Antibody Side Chains on a Helical Bacterial Surface: A Walk Through the Substitutions

The target was a TerB family tellurite resistance protein from the bacterium Maribacter sp., and the sequence we used may be only one domain of it.

Target sequence: MENIKEKLHHNLGKLFYAVAMADKKIEVEEITVFKTEIRNRWGDPDVKQNELAVKGHHEIINVFTQLQAITAESDSCFNEFSEFYNEHKNLFSTDIKKRIWNTAQAIALSFAHKNKSELILLAKLKILLEK

The site on this protein was mostly helical. It offered the binder nonpolar side chains such as Ile31 and Ile70, polar ones such as Asn62 and Gln66, and a basic patch at Lys35 and Arg39, with a short loop around Val54 alongside. The binder was an antibody Fv, one heavy-chain and one light-chain variable domain, and its residues are numbered straight along each chain. The structures and the changes in binding were all computed, and nothing was measured.

Starting binder, heavy chain then light chain: VH: QVQLQQSGPELVRPGVSVKISCKGSGYDFTDNFVHWVKQSHAESLEWIGVINISNQQTNYNQKFKDKATMTVDISSSTAYLELARLTSEDSAIYYCARLDPSINGLIYWGQGTLVTVSS VL: DIVMTQTPKFLLVSAGDKVTITCKASQSIDDDVTWYQQKPGQSPKLLIYYSHYRYAGVPDRFTGSGYGTDFTFTISTVQAEDLAVYFCQQYFDGRLTFGGGTKVEIK

Folding the sequences together gives this model.
């Protein structure tokens, strides 16, 4: 159960990186905005300070940052998420899919100009989540 | 158990190169990134860079860009650090380490490889 | 790069004393600070992540706090076995940096 939850957040990091990197450029200032978006949408505000459990939103942020640091390819990261989604559809409730979609749209708006590459990737994501 | 096994100590003359290996075992990794860290003395840890062992993508600390080359043998999942044109300033312990992205921390460390550059 | 300025460099204390170590980041890194202990002859060991969470098996006497640029690591009642060098670390922007280290010795 906990291992599957970590894999979900890990793969969300890949997805959100793919959206941000669709235009092949991420500025350092945009990483701060990304972290705020993930905390707001995926954070748990009631988590106790001394809790030892892994925080899911931290894994999303850290995977994104690691992929950005090595300039990972957007399409590769999206395909990895797609494979995970198709293998584990039962993890993706309607509420989770809506949250994923809203987060991806927010990232596309935040990471410079909404352009053709980002719109194509968002369209691919919408099709994937409707399966 | 996750373990990182590094190659043994090196005693070399100035001007030559050395290549350090780092091989992992214990197979439940959530990612494939290997970090390299230099320790010149007890109170000095310096990040050299990170390599993705699945595809060889790298990010270097600029300080080490002309000194260090990180590579990987993808088939064996073994990472390598090559240090070129050694001087006495390169004498240090070199660690490989793996980061846990859920906590953004280096939780698995190799035993370290001592490199000594003799005068 | 984000610079982590760690102070003090050296502490000589008695068993039972409180140890306080600080790190200041050159820009905000939110809560993304990690603290390591390195005992003589050993590899570094992670103690604290995300400013204040203890890693599994780390005793309660080790605590951390801070957000933004100013971070504190504390050993509430130092023990003889806590003789080590302590490091802060950030990886906020995908470029990892360490503080300069604090050597803690026990009288």

In the starting model, heavy-chain Phe33 and Gln57 lay against target Ile70, while light-chain Asp30 and Asp31 both formed salt bridges with target Arg39. Each design below was built on the best design so far and compared with it.

The first design combined two substitutions, heavy-chain P101N in CDR-H3 and light-chain H52Q in CDR-L2. Together they were predicted to leave the binder's hold on the target tighter than in the starting design. Pro101 had made a backbone hydrogen bond to target Asn62 and rested on Val63; Asn101 kept the hydrogen bond but gave up Val63. His52 had only grazed Gln49, and Gln52 had no lasting contact. Elsewhere, light-chain Tyr91 settled on Thr65 and Phe92 on Ile31 and Thr32, which may account for the gain, though the pair cannot be separated. Both substitutions were carried forward.

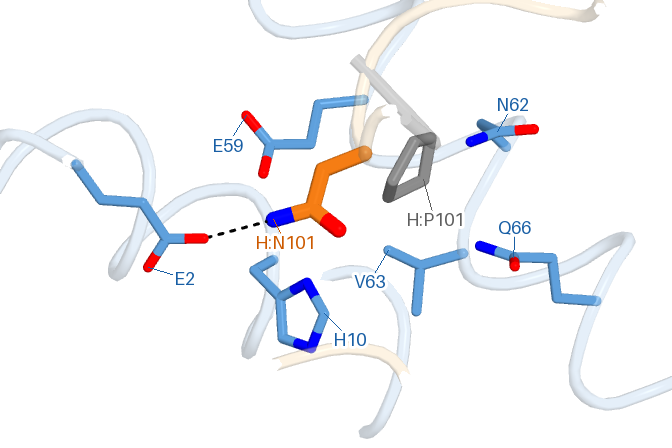
Close-up of heavy-chain P101N near target residues His10, Glu59, Asn62 and Val63, with the old side chain in gray, the new one in orange and the target in blue. These views use one predicted model apiece and draw its polar contacts as dashes; only those that persist from model to model count as bonds in the text.

Next came heavy-chain Q57L, in CDR-H2. Modeling suggested that, upon Q57L, the binder gained affinity for the target. Gln57 had been lying against target Ile70, and Leu57 did the same, but as a nonpolar side chain on a nonpolar neighbor, which is probably the better match. The surroundings shifted too: heavy-chain Asp31 formed a salt bridge with target Lys14 while sitting near the like-charged Glu80, and light-chain Asp31 let go of Arg39. Q57L joined the best design so far.

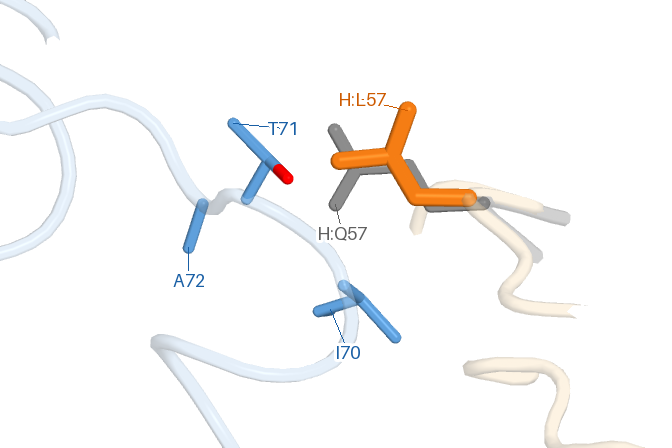
Close-up of heavy-chain Q57L near target residues Ile70, Thr71 and Ala72.

The following design carried light-chain Y91T, in CDR-L3. When you put Y91T into the binder, the model said, affinity for the target falls. Tyr91 had covered target Thr65 and Gln66, and Thr91 reached neither in any lasting way. The likely reason is size, since threonine is much smaller than tyrosine. Heavy-chain Asp31 also lost its contacts with His10 and Lys14, while heavy-chain Asn104 gained one with Asn62. The substitution was dropped.

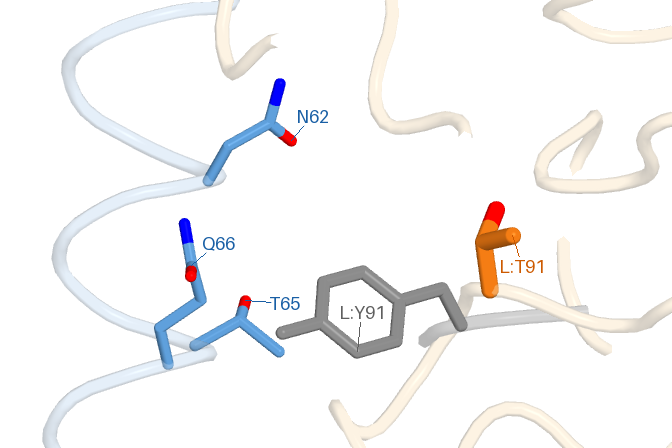
Close-up of light-chain Y91T near target residues Asn62, Thr65 and Gln66.

Another design paired light-chain Y50L, in CDR-L2, with light-chain D93G, in CDR-L3. The prediction was a looser hold on the target than in the best design so far. Tyr50 had rested on target His58 and hydrogen-bonded to its backbone; Leu50 kept the first contact and lost the second, as a side chain with no hydrogen-bonding group must. Residue 93 sat at the fringe of the interface before and after. The lost hydrogen bond is a plausible cause, but the two changes were never tested apart. Neither was kept.

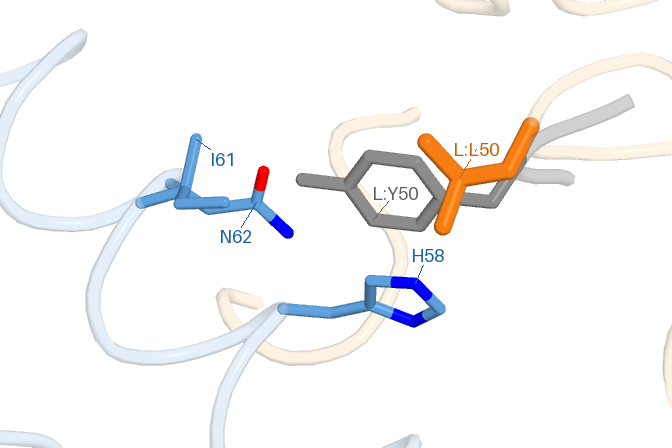
Close-up of light-chain Y50L near target residues His58, Ile61 and Asn62.

Then heavy-chain F33T, in CDR-H1, was combined with light-chain D31R, in CDR-L1. Modeling suggested that with this pair the binder lost affinity for the target. Phe33 had lain across target Gln66 and Ile70, and Thr33 only brushed Gln66. On the light chain, Asp31 had hydrogen-bonded to His58, whereas Arg31 came close to target Arg39, where two positive charges should repel. Either change could have done the harm, and the design does not say which. Both were left out.

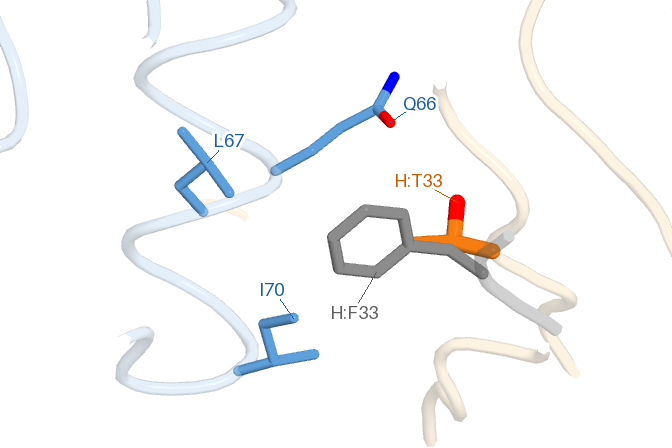
Close-up of heavy-chain F33T near target residues Gln66, Leu67 and Ile70.

Heavy-chain D31P, also in CDR-H1, was tried alone. When you put D31P into the binder, predicted affinity for the target holds at about the same level. Asp31 had bonded to target His10 and Lys14 but also sat near the negative charge of Glu80; Pro31 had no lasting contact at all. Perhaps the attraction and the repulsion had roughly cancelled. With no clear gain, the best design so far kept its aspartate.

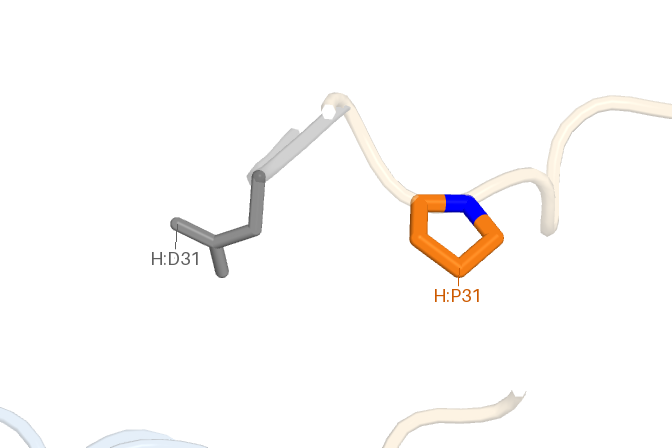
Close-up of heavy-chain D31P, with the old binder laid onto the new pose and no target residue close enough to be drawn.

Light-chain G94R, in CDR-L3, put a long, charged side chain where there had been none. It was predicted to leave the binder's hold on the target looser than before. That is surprising from the contacts alone. Gly94 had only skimmed Thr65 and Ala69, while Arg94 lay against Gln68 and Ala69, hydrogen-bonded to their backbones and reached Thr71 as well. Light-chain Tyr91 did lose its contact with Gln66, but the contacts do not really explain the result. The glycine stayed.

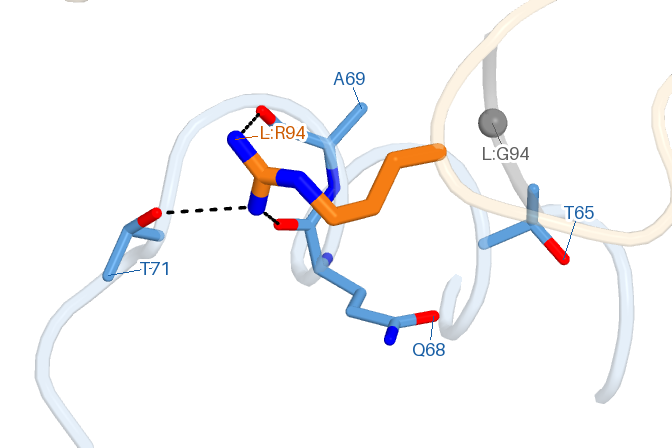
Close-up of light-chain G94R near target residues Thr65, Gln68, Ala69 and Thr71.

The next substitution, light-chain Y49M, was in the framework beside CDR-L2. Modeling suggested that, upon Y49M, the binder retained its affinity for the target, more or less. Tyr49 had touched target Val54, and so did Met49, so one nonpolar contact seems to have stood in for another. Light-chain Asp31 regained its salt bridge with Arg39, with no clear benefit in the prediction. Tyr49 was retained.

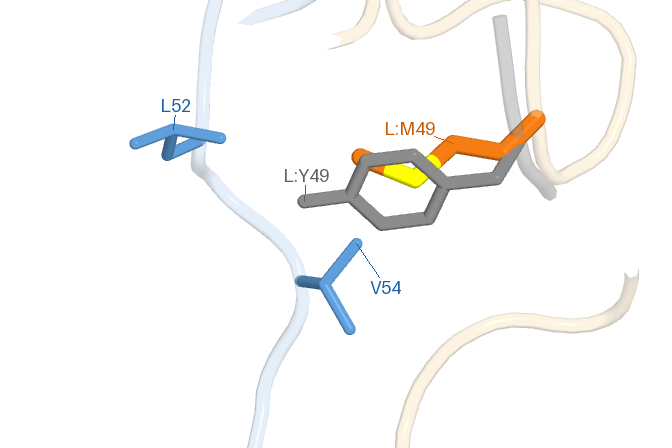
Close-up of light-chain Y49M near target residues Leu52 and Val54.

Heavy-chain position 33 came up again, this time alone, as F33H. When you put F33H into the binder, affinity for the target falls, according to the model. Yet His33 still lay against Gln66 and Ile70, and it added hydrogen bonds to Gln66, both side chain and backbone. Heavy-chain Asp31 lost its contacts with His10 and Lys14, but D31P had lost those too at little predicted cost. The contacts leave this outcome unexplained. Phe33 remained.

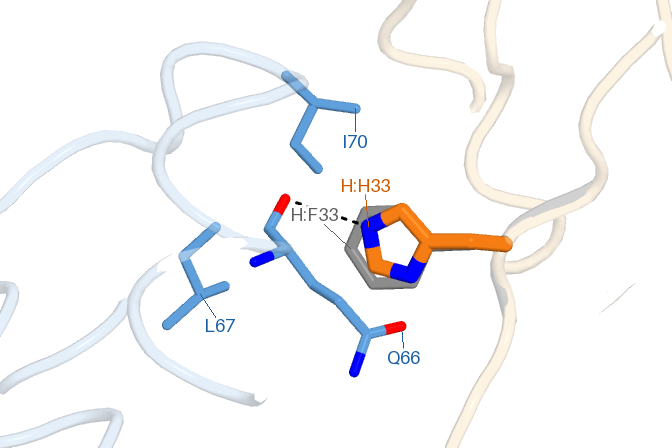
Close-up of heavy-chain F33H near target residues Gln66, Leu67 and Ile70.

Heavy-chain L57F revisited the leucine taken on earlier in CDR-H2. The binder's hold on the target was predicted to be looser than in the best design so far. Leu57 and Phe57 both rested on target Ile70, so the listed contact was unchanged. Phenylalanine is bulkier, and it may simply fit less well there, but that is a guess. Leu57 stayed in place.

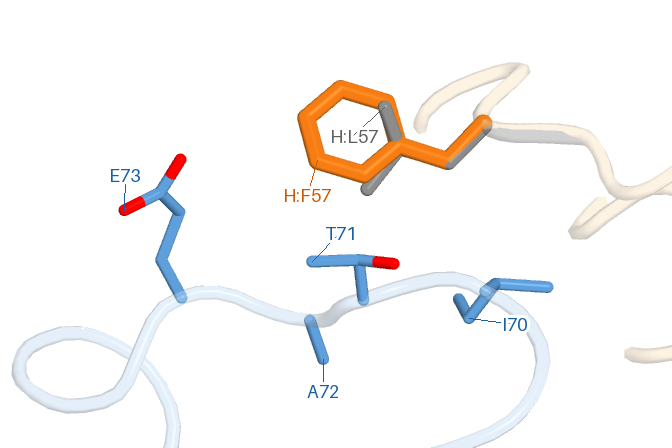
Close-up of heavy-chain L57F near target residues Ile70, Thr71, Ala72 and Glu73.

On the light chain, D30L replaced an acidic residue of CDR-L1 with a nonpolar one. Modeling suggested that, upon D30L, the binder gained affinity for the target. Asp30 had formed a salt bridge with target Arg39; Leu30 lay instead against Thr32 and Lys35. The charge pairing was not lost, because neighboring light-chain Asp31 now bridged to Arg39. Having both contacts at once probably helped. Light-chain Tyr50 also settled on Asn62. D30L was carried forward.

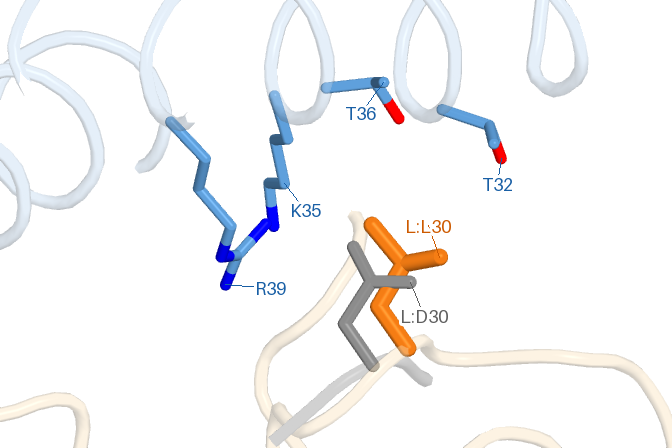
Close-up of light-chain D30L near target residues Thr32, Lys35, Thr36 and Arg39.

Another pair followed, both on the heavy chain: F33L in CDR-H1 and N59V in CDR-H2. When you put these two into the binder, predicted affinity for the target falls. Leu33 touched the same residues as Phe33, Gln66 and Ile70. Asn59, however, had hydrogen-bonded to the backbone of target Ala69, and Val59, whose side chain cannot do that, leaned on Ile70 instead. That loss is the likelier cause, though the pair was not split. Neither was kept.

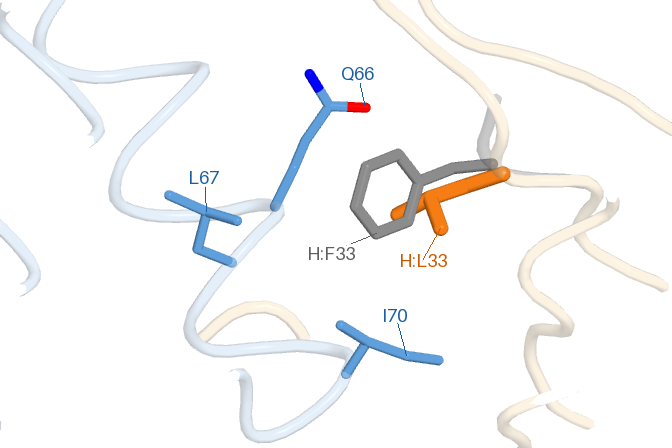
Close-up of heavy-chain F33L near target residues Gln66, Leu67 and Ile70.

Heavy-chain F33N was then combined with heavy-chain S102G, in CDR-H3. This pair was predicted to leave the binder's hold on the target tighter than in the best design so far. Asn33 gave up the contact with Ile70 and hydrogen-bonded to the backbone of Gln66. Gly102 lost the backbone hydrogen bond that Ser102 had made to Asn62. Around them, heavy-chain Val50 moved onto Ile70, Asp31 onto Gln66, and Asn101 hydrogen-bonded to His10. These new contacts may outweigh the lost ones, but credit belongs to the pair. Both were carried forward.

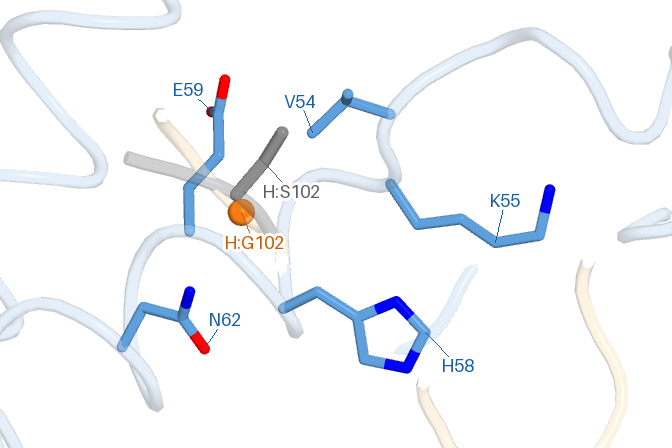
Close-up of heavy-chain S102G near target residues Val54, Lys55, His58, Glu59 and Asn62.

Light-chain F92L, in CDR-L3, was a single change. Modeling suggested that, upon F92L, the binder lost affinity for the target. Phe92 had covered target Val28, Ile31 and Lys35, and its backbone hydrogen-bonded to Lys35. Leu92 kept all of this except Val28, perhaps because it is smaller. Heavy-chain Asn101 also lost its hydrogen bonds to His10 and Glu59. Phe92 was retained.

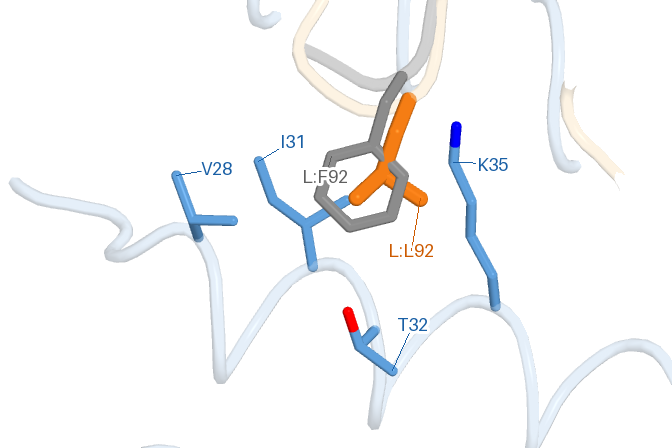
Close-up of light-chain F92L near target residues Val28, Ile31, Thr32 and Lys35.

The next design joined two light-chain substitutions, L30F in CDR-L1 and Y49H in the framework. When you put both into the binder, affinity for the target is expected to fall. Phe30 actually touched more than Leu30 had, adding Arg39 to Thr32 and Lys35. His49 lost the slight contacts Tyr49 had made with Glu51 and His58. Those small losses hardly explain the drop, and the two changes cannot be told apart. Leu30 and Tyr49 stayed.

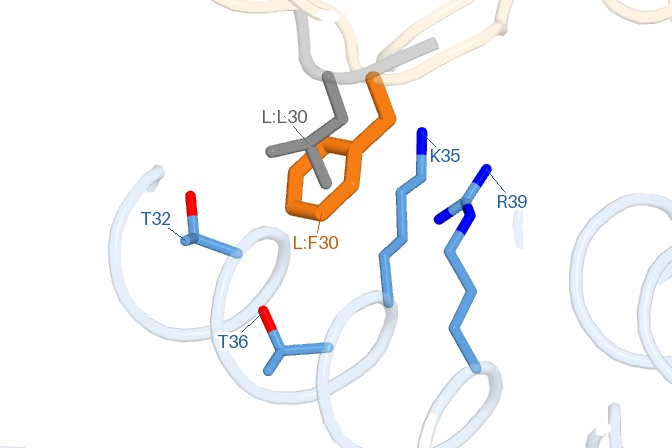
Close-up of light-chain L30F near target residues Thr32, Lys35, Thr36 and Arg39.

Light-chain D32L, also in CDR-L1, removed a negative charge. The binder's hold on the target was predicted to be far looser than in the best design so far. Asp32 had formed a salt bridge with target Lys35, and Leu32 merely rested against that lysine. Losing an opposite charge beside a lysine is a sensible explanation for at least part of so large a drop. Heavy-chain Asn101 lost its contacts with His10 and Glu59 as well. The aspartate was kept.

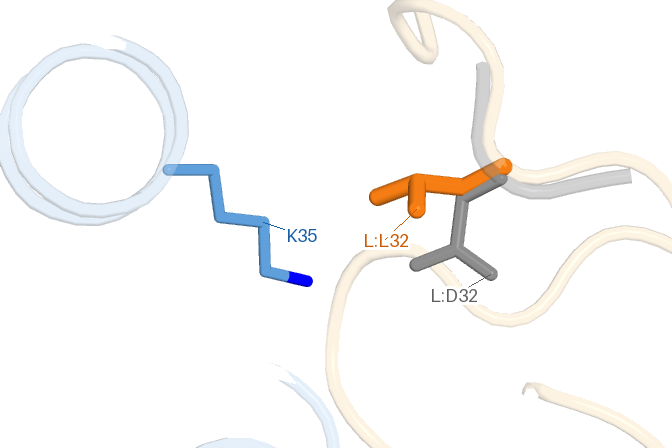
Close-up of light-chain D32L near target residue Lys35.

Heavy-chain N33G, in CDR-H1, was tested together with light-chain D93S, in CDR-L3. Modeling suggested that with these two the binder lost affinity for the target. Asn33 had hydrogen-bonded to the backbone of Gln66, and Gly33, with no side chain to offer, made no lasting contact. Heavy-chain Asp31 left Gln66 and Val50 left Ile70. Ser93 skimmed the same residues as Asp93, so the loss at position 33 looks the likelier cause, though it was not isolated. Neither was adopted.

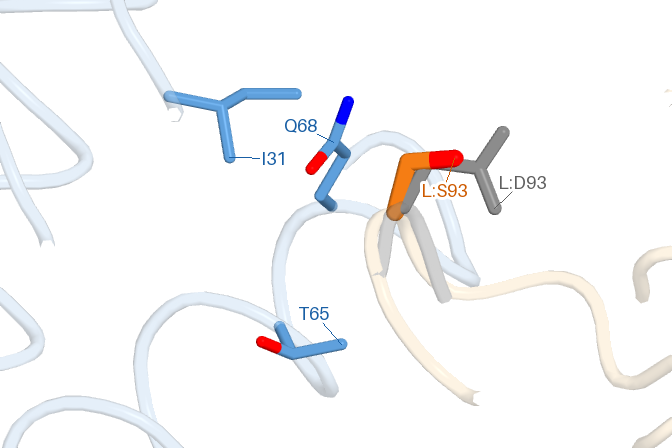
Close-up of light-chain D93S near target residues Ile31, Thr65 and Gln68.

That was the end of the series, and the best design overall was the one that had brought in F33N and S102G. Relative to the start it carried heavy-chain F33N, Q57L, P101N and S102G, and light-chain D30L and H52Q. Its binding was predicted to be far stronger than that of the starting design.

Sequence of the best design, heavy chain then light chain: VH: QVQLQQSGPELVRPGVSVKISCKGSGYDFTDNNVHWVKQSHAESLEWIGVINISNQLTNYNQKFKDKATMTVDISSSTAYLELARLTSEDSAIYYCARLDNGINGLIYWGQGTLVTVSS VL: DIVMTQTPKFLLVSAGDKVTITCKASQSILDDVTWYQQKPGQSPKLLIYYSQYRYAGVPDRFTGSGYGTDFTFTISTVQAEDLAVYFCQQYFDGRLTFGGGTKVEIK

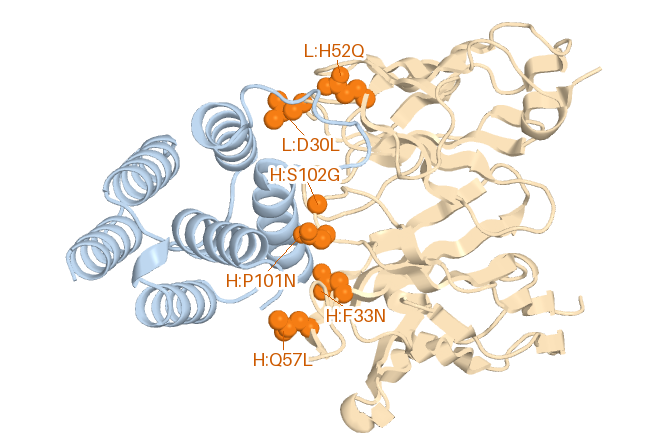
The whole final complex, with the target in pale blue, the binder in pale orange, and the side chains that differ from the start as orange spheres.

So what does this target want from a binder? At its basic patch, the predictions favor acidic side chains on the light chain. Asp32 facing Lys35 is the clearest case, and Asp31 pairs with Arg39 in the final model. Arginine at position 31 is best avoided, although it was only tested alongside another change. Not every nearby position needs a charge, since leucine was favored over aspartate at light-chain 30. Phenylalanine there did worse, but only in company with Y49H.

Along the helices, the predictions favor large aromatic side chains at light-chain 91 and 92, where tyrosine covers Thr65 and phenylalanine covers Val28, Ile31 and Lys35. Tyrosine at light-chain 50 also seems worth keeping, with the doubt that comes from a paired test. At heavy-chain 57, facing Ile70, leucine was favored over both glutamine and phenylalanine, so the position wants a nonpolar side chain of moderate size.

Polar side chains matter where the target's backbone or polar groups are within reach. Asparagine at heavy-chain 59 bonds to Ala69, and asparagine at heavy-chain 101 bonds to Glu6, His10 and Glu59, though both were tested only in pairs. Heavy-chain 33 is less settled: asparagine did well together with S102G, while histidine alone did not. Finally, more contacts did not always mean a better prediction. Arginine at light-chain 94 gained several and was still disfavored, so glycine is the safer choice there.